# Side-chain swaps in an antibody Fv against a GYD domain-containing protein

The surface covered by the binder was largely helical: a helix running from polar residues into hydrophobic ones, the loops at either end of it, and part of a second helix. It belonged to a GYD domain-containing protein from an unclassified member of candidate division Zixibacteria, and the binder was an antibody Fv.

Target sequence: MATFIMAMTINPNAKKMHADLSQQVNNSFEVFALNNIKLSSLYATLGRYDYLAIFETADQAVAFRTASMINSKGILETETWPVIPYDEFSKLIL

Starting design: VH: EVQLLESGGGLVQPGGSLRLSCAASGFNIKGLSMSWVRQAPGKGLEWVSSIRGVIGEIYYADSVKGRFTISRDNSKNTLYLQMNSLRAEDTAVYYCARLQAVGDPEFIDFLVWGQGTTVTVSS VL: QAVLTQPASLSASPGASASLTCTLRSGINVGDYDIYWYQQKPGSPPQYLLRYFSDSDKQQGSGVPSRFSGSKDASANAGILLISGLQSEDEADYYCMIQHSNGYVFGGGTKLTVL

The two are predicted to dock like this:
Amino acid sequence: MATFIMAMTINPNAKKMHADLSQQVNNSFEVFALNNIKLSSLYATLGRYDYLAIFETADQAVAFRTASMINSKGILETETWPVIPYDEFSKLIL
Amino acid sequence: EVQLLESGGGLVQPGGSLRLSCAASGFNIKGLSMSWVRQAPGKGLEWVSSIRGVIGEIYYADSVKGRFTISRDNSKNTLYLQMNSLRAEDTAVYYCARLQAVGDPEFIDFLVWGQGTTVTVSS
Amino acid sequence: QAVLTQPASLSASPGASASLTCTLRSGINVGDYDIYWYQQKPGSPPQYLLRYFSDSDKQQGSGVPSRFSGSKDASANAGILLISGLQSEDEADYYCMIQHSNGYVFGGGTKLTVL
């Protein structure tokens, strides 16, 4: 299992074009469930990103497809990072 | 194969209660928007209730607020509609449905409707 | 005023085109909405046909023939379902739908008869 953090921002064009933007944002989150991803966490943030999702998958291709599908809806723009716990990382550099 | 299968309809007296079930197969309903839509005999489609997305926010049509409760059991992959204080105007075929697309053609098949379950409210 | 208005019936000949309208009430703008279309044949549940937001943001349902298409008429504040090359199996009820006020709203439906 690999862990990913997906940082998301609301697309400025989506703010201009769609009624019921909150529904469209929630619809974009359904992509995780459609790809059988169990979210560990989903946060709203204060800063340059609007949302953060933390999830695990055994197949990194699923993470790529999920990010691509969310981006293609045009509501959210994503930046996705593979991550490992710091204690696991520290063992790699010893 | 993606399917939704409703059950629990029947004949009930005004003021009575029924619980409808919608068993999903071929996909996981957890984190997806799921809806109940009804159709009275010879009439059009009327949205009843939805449970939305990952957060599971719940919405009702004004005609059913306070009387109907939507819920889901993710371990059974099943959506429910508890209907209380039933009235004659609640008589309809009740459909479980996924009403909207999420953009990727691969997942269009998840825009499915069940076959419906009939609720008749009469004395 | 209903949120979505559809004509109750429409007739057209085999091989012709039918244009089904879904008019939004005053105060909301068709340009801001995804317009969803569903087909329902007698004794069956509705089936998803297509979604139209714009020519660059639309989606055809699985197995739905390309002769079914969506558009919008901004001057009429309406979504349009166009069915070209009408066939007898296109005889059905057609519903439009939008996401509105944290829920979903259906039009009253149009019964299409192919004569």

All structures and outcomes described here were computed with a structure prediction model, and none has been tested experimentally. Residues are numbered sequentially along each chain, not by an antibody scheme. Binder residues are marked heavy or light, and the others belong to the target.

In the starting model, the heavy chain lay along the first helix, where heavy S33 hydrogen-bonded to target E30 and heavy R98 formed a salt bridge with it. The light chain covered the start of that helix and the loop around target A19. Each trial was built on, and compared with, the best design so far, called the incumbent.

## Trial 1. Heavy F110M

Heavy F110, in CDR-H3, rested against target L34 and was swapped for methionine. The ranking was essentially unchanged, so the starting design remained the incumbent. Methionine met the same leucine, suggesting that a flexible hydrophobic chain could stand in for the ring.

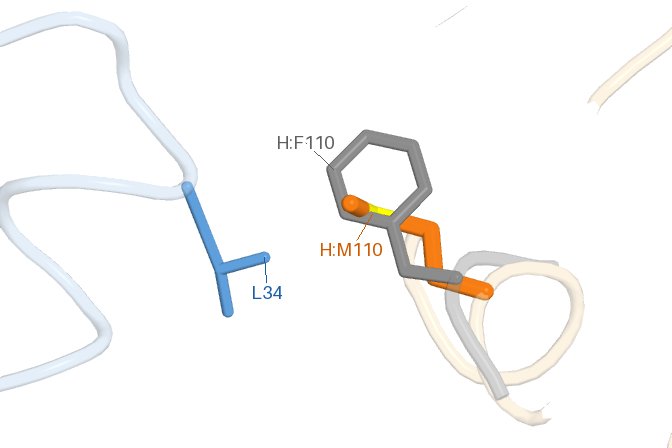
Heavy F110M beside target L34, with the old side chain in gray, the new one in orange and the target in blue. In every panel, a dashed line is a polar contact in that particular model; some don't hold up in repeat predictions, and the text doesn't count them.

## Trial 2. Light Y33K

Lysine replaced light Y33, a CDR-L1 residue that lay against target A19. The variant was predicted to bind more weakly and was set aside. Its modelled pose was too uncertain to supply contacts, but a charged, flexible chain plausibly covered the alanine less well than an aromatic ring.

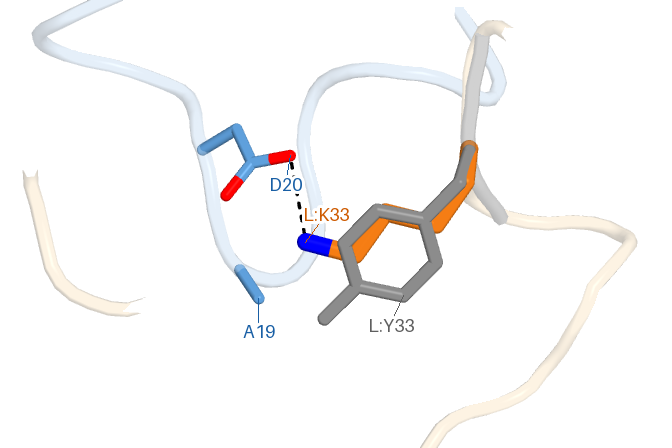
Light Y33K with target A19 and D20.

## Trial 3. Heavy R52I/V102I/F110M

These swaps were made together at heavy R52, which touched target Q23, and at heavy V102 and F110, which both touched target L34. The combination ranked about level with the incumbent and was not kept.

Heavy I52 met target Q23 and N26, heavy I102 met N27, E30 and K73, and heavy M110 stayed on L34. Contacts with target L42, H18 and K16 appeared elsewhere, while the light chain lost contacts with M17 and A19, including a backbone hydrogen bond. Gains and losses may have cancelled.

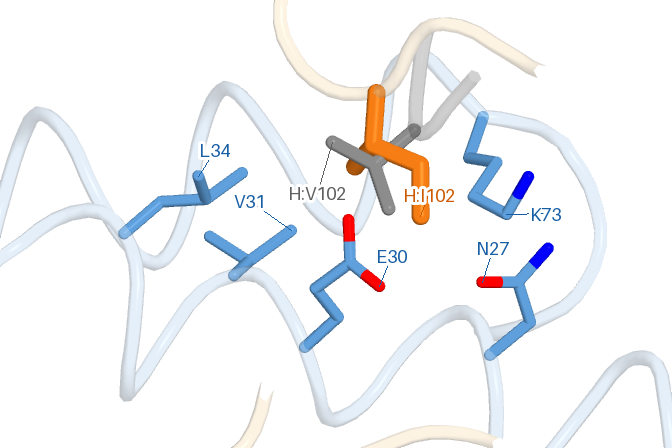
Heavy V102I with target N27, E30, V31, L34 and K73.

## Trial 4. Heavy L32H

Heavy L32, in CDR-H1, sat against target E30, A33 and L34 and was changed to histidine. The result was a large predicted loss, and leucine stayed. The variant could not be placed reliably on the target. Leucine probably fitted the nonpolar surface between these neighbouring helical turns in a way that a flat, polar imidazole could not.

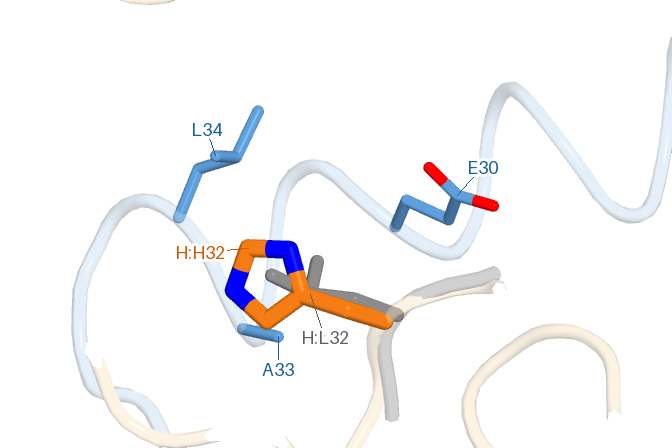
Heavy L32H with target E30, A33 and L34.

## Trial 5. Light Q99Y

In CDR-L3, light Q99 hydrogen-bonded to target Q23 and Q24 and also leaned on Q23. With tyrosine in its place, the design was predicted to bind more tightly and became the incumbent.

The ring lay against target Q23 and made neither hydrogen bond. Other residues took them over: heavy Q100 bonded to and pressed against target Q23, and light D34 bonded to Q24. The benefit may have come from adding an aromatic surface while both glutamines still found polar partners.

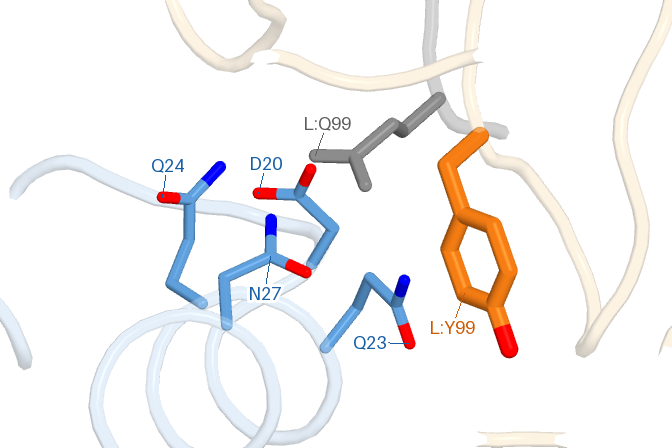
Light Q99Y with target D20, Q23, Q24 and N27.

## Trial 6. Light D32G

Light D32, in CDR-L1, touched target A19 and shared a backbone-to-backbone hydrogen bond with it. Swapping it for glycine gave a predicted gain, which was carried forward. Only the hydrogen bond remained, as it needed no side chain. Glycine may have eased the loop's geometry or removed an unhelpful charge, although the contacts did not establish either.

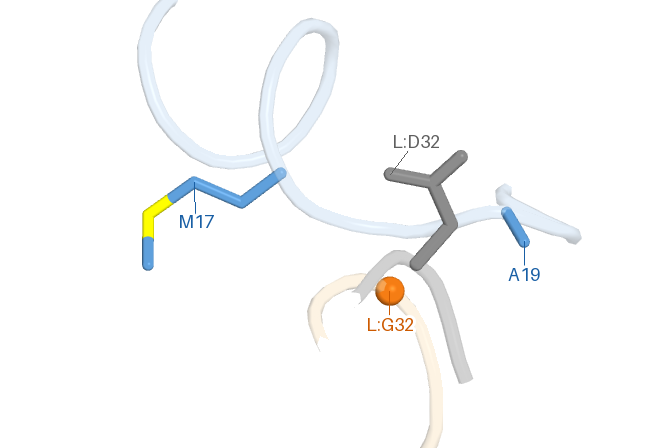
Light D32G with target M17 and A19.

## Trial 7. Heavy G53L

Leucine was introduced at heavy G53, a CDR-H2 position that only grazed target N26 and E30. This design ranked lower, and glycine was retained. The leucine did reach target F29, but that hydrophobic contact may have come at the price of crowding or backbone strain so close to the helix.

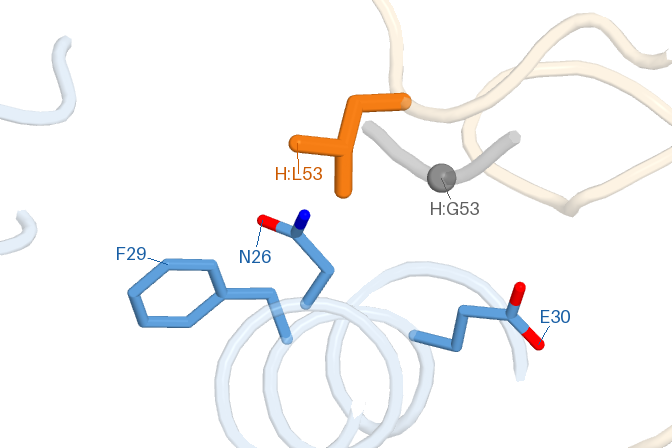
Heavy G53L with target N26, F29 and E30.

## Trial 8. Heavy K30D

Heavy K30, in CDR-H1, made marginal contact with target A33, and a swap to aspartate reversed its charge. The change was predicted to stabilize the complex and entered the incumbent. Heavy D30 formed a salt bridge with target K38, so the likely explanation was an attractive pair where there had been like charges.

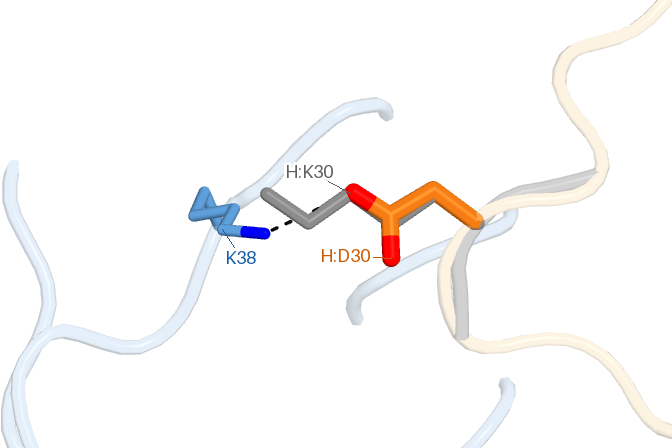
Heavy K30D with target K38.

## Trial 9. Heavy I55V/D104L and light S54T

Before these swaps, heavy I55 brushed target N26, heavy D104 by now only skimmed M69, and light S54 had no persistent target contact. The combined variant was a better predicted binder, and all three swaps were carried forward.

Heavy L104 settled against target M69 and K73, heavy V55 had no lasting partner, and light T54 just reached M17. Elsewhere, heavy S33 gained a hydrogen bond to target N26, heavy E106 met M69 and light D57 formed a salt bridge with K73, while heavy V102 left L34. Leucine plausibly suited methionine and the hydrocarbon stem of lysine better than aspartate did, but no swap was tested alone, so the credit could not be divided.

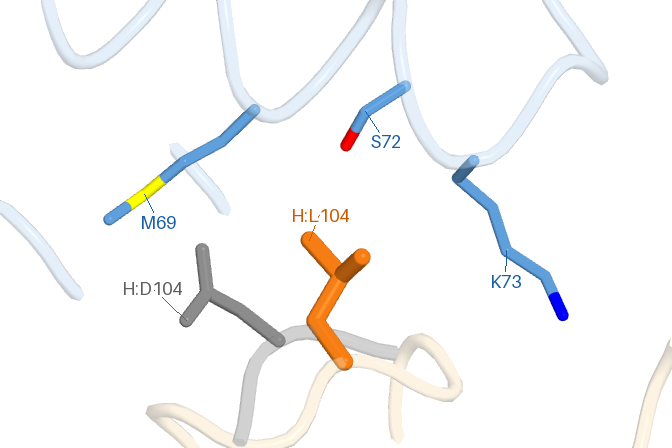
Heavy D104L with target M69, S72 and K73.

## Trial 10. Light Y33W

Light Y33, still against target A19, was enlarged to tryptophan. Predicted binding hardly changed, and tyrosine stayed. The indole covered A19 and extended to target D20 without evident benefit. Together with the lysine result, this suggested that an aromatic face mattered more than its size.

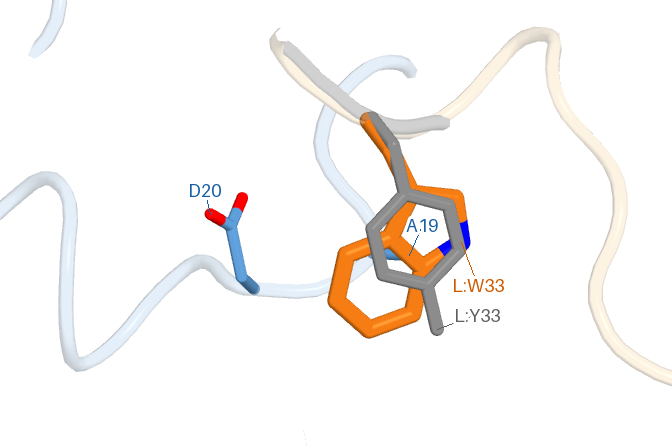
Light Y33W with target A19 and D20.

## Trial 11. Light Y99W

Tryptophan also replaced light Y99, which at this stage contacted target D20 and Q23. The variant was a poorer predicted binder and was dropped. It kept both contacts and added a hydrogen bond to D20, but packing was lost between heavy R52 and target N26, heavy Q100 and target Q23, and heavy V102 and target N27. The larger ring may have unsettled the adjacent heavy-chain loops.

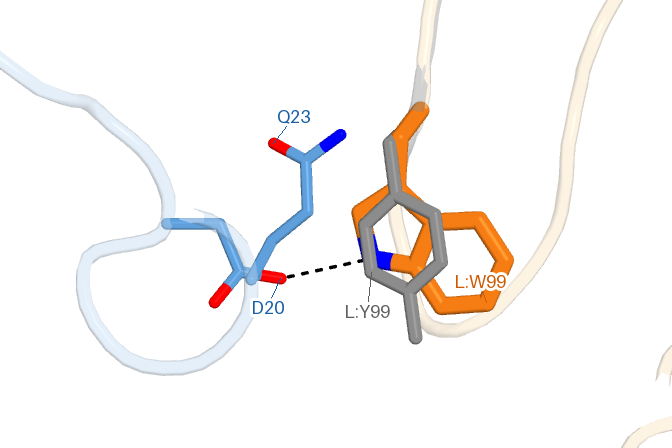
Light Y99W with target D20 and Q23.

## Trial 12. Heavy V102I

Heavy V102, now lying among target N27, V31 and K73, was swapped for isoleucine on its own. The two designs ranked about equally, leaving the incumbent in place. Isoleucine touched the same residues, so the site apparently had room for an extra carbon but little use for it.

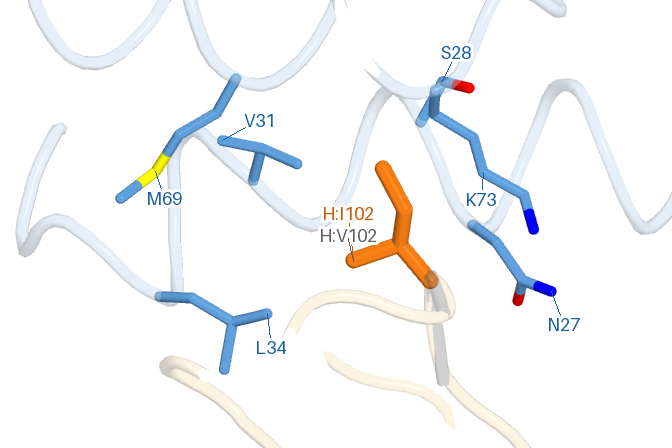
Heavy V102I with target N27, S28, V31, L34, M69 and K73.

## Trial 13. Light G31F

Light G31, in CDR-L1, had only glancing contact with target M17 and was changed to phenylalanine. There was no clear predicted gain or loss, and the swap was not adopted. The new residue engaged M17 no more than glycine had, probably because the ring lay outside the interface. Heavy Q100 stopped packing against target Q23, at no apparent cost.

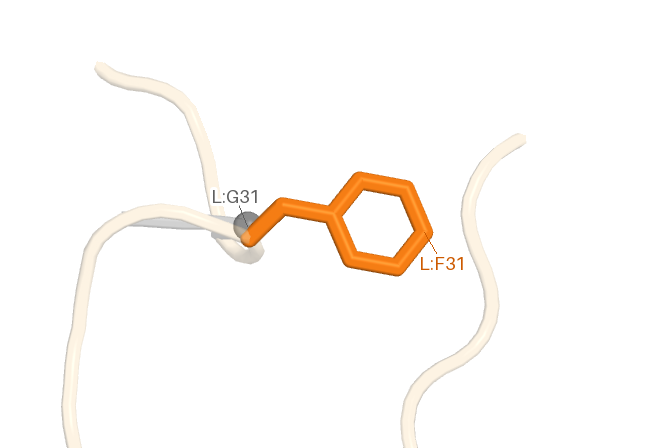
Light G31F, with no target residue near enough to be drawn.

## Trial 14. Heavy R52S

Serine replaced heavy R52, which in the incumbent hydrogen-bonded to target Q23 and to the backbone and side chain of S22, while lying along S22 and N26. The variant ranked much the same, and arginine was kept.

Serine held no consistent target contact. The bond from heavy S33 to target N26 and the packing of heavy Q100 against Q23 also disappeared, although heavy Q100 gained a hydrogen bond to N27. As with isoleucine in trial 3, arginine seemed replaceable, perhaps because its hydrogen bonds did little more than repay the cost of displacing water.

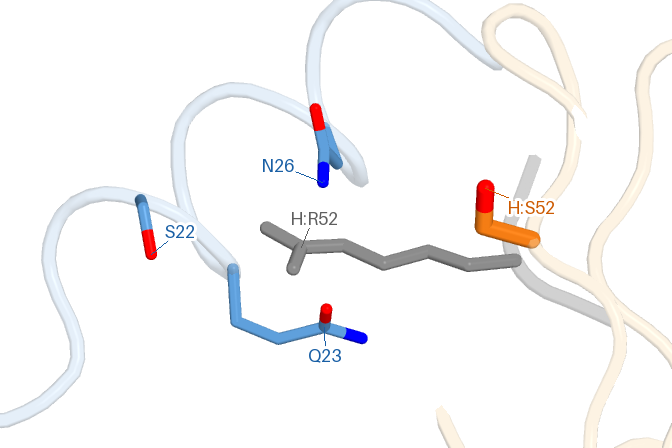
Heavy R52S with target S22, Q23 and N26.

## Trial 15. Light R51D

The framework residue light R51 held a positive charge near target K73, and aspartate reversed it. Predicted binding stayed about level, so the incumbent stood. Light D51 found no stable target partner, and heavy Q100 again lost its packing against target Q23. The repulsion may have been mild to begin with, since K73 was already paired with light D57.

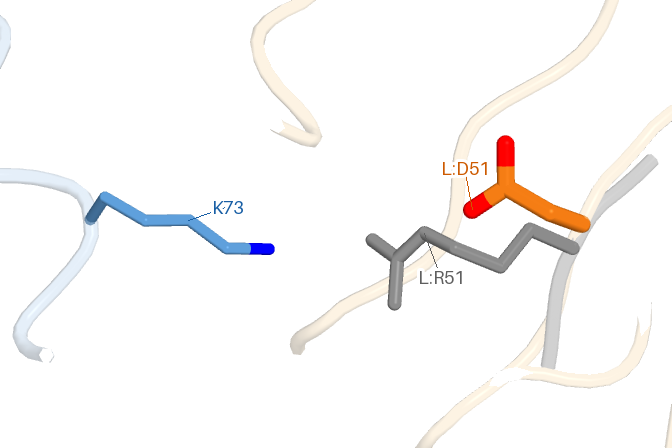
Light R51D with target K73.

## Trial 16. Light Y99R

Light Y99, resting on target D20 and Q23, was swapped for arginine. This was predicted to destabilize the complex, and tyrosine remained.

Arginine preserved both contacts and formed a salt bridge with target D20, while the backbones of heavy A101 and light G103 gained hydrogen bonds to target N27 and Q23, respectively. However, Q23 lost its hydrogen bonds to heavy R52 and heavy Q100, along with its packing against the latter. That packing had vanished harmlessly in other trials, so the missing ring and the rearranged polar network were the likelier causes.

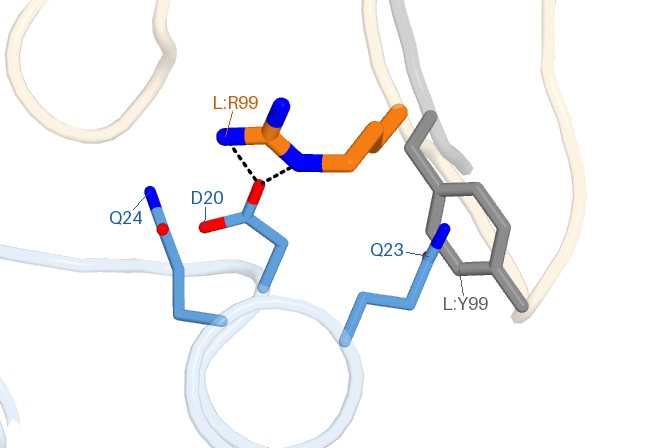
Light Y99R with target D20, Q23 and Q24.

## The resulting design and what the target favored

The best design overall was the incumbent established in trial 9. It carried heavy K30D/I55V/D104L and light D32G/S54T/Q99Y, ranked far higher than the start, and had a confidently predicted interface.

Final design: VH: EVQLLESGGGLVQPGGSLRLSCAASGFNIDGLSMSWVRQAPGKGLEWVSSIRGVVGEIYYADSVKGRFTISRDNSKNTLYLQMNSLRAEDTAVYYCARLQAVGLPEFIDFLVWGQGTTVTVSS VL: QAVLTQPASLSASPGASASLTCTLRSGINVGGYDIYWYQQKPGSPPQYLLRYFTDSDKQQGSGVPSRFSGSKDASANAGILLISGLQSEDEADYYCMIYHSNGYVFGGGTKLTVL

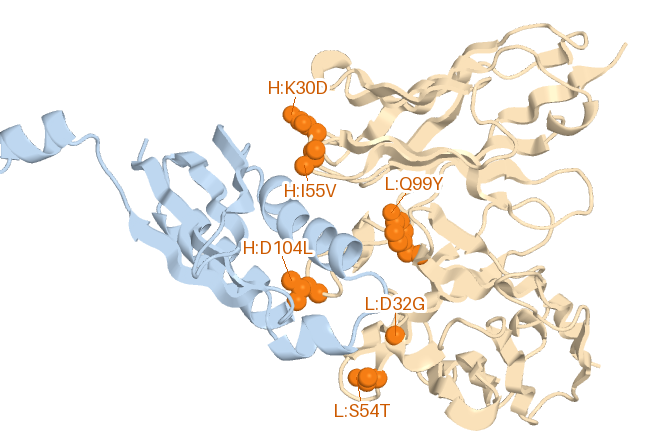
The whole final complex, with the target in pale blue, the binder in pale orange and the side chains that differ from the start as orange spheres.

On the heavy chain, the predictions favored leucine at position 32 against target E30, A33 and L34, and an acidic residue at position 30 opposite target K38. Heavy S33 and heavy R98, never varied, supplied the polar partners of E30. Hydrophobic side chains at heavy 102, 104, 107 and 110 covered the patch formed by target V31, L34, M69 and K73. Conservative swaps were tolerated at heavy 102 and 110, and leucine at heavy 104 was supported only as part of a combination.

On the light chain, they favored tyrosine at position 99 against target D20 and Q23, an aromatic ring at position 33 over target A19, and glycine at position 32, bonded to that alanine through the backbone.

The predictions argued against histidine at heavy 32, a bulky residue such as leucine at heavy 53, lysine at light 33, and tryptophan or arginine at light 99. Around target Q23 in particular, a side chain that fitted its neighbours appeared to be worth more than an additional hydrogen bond or salt bridge.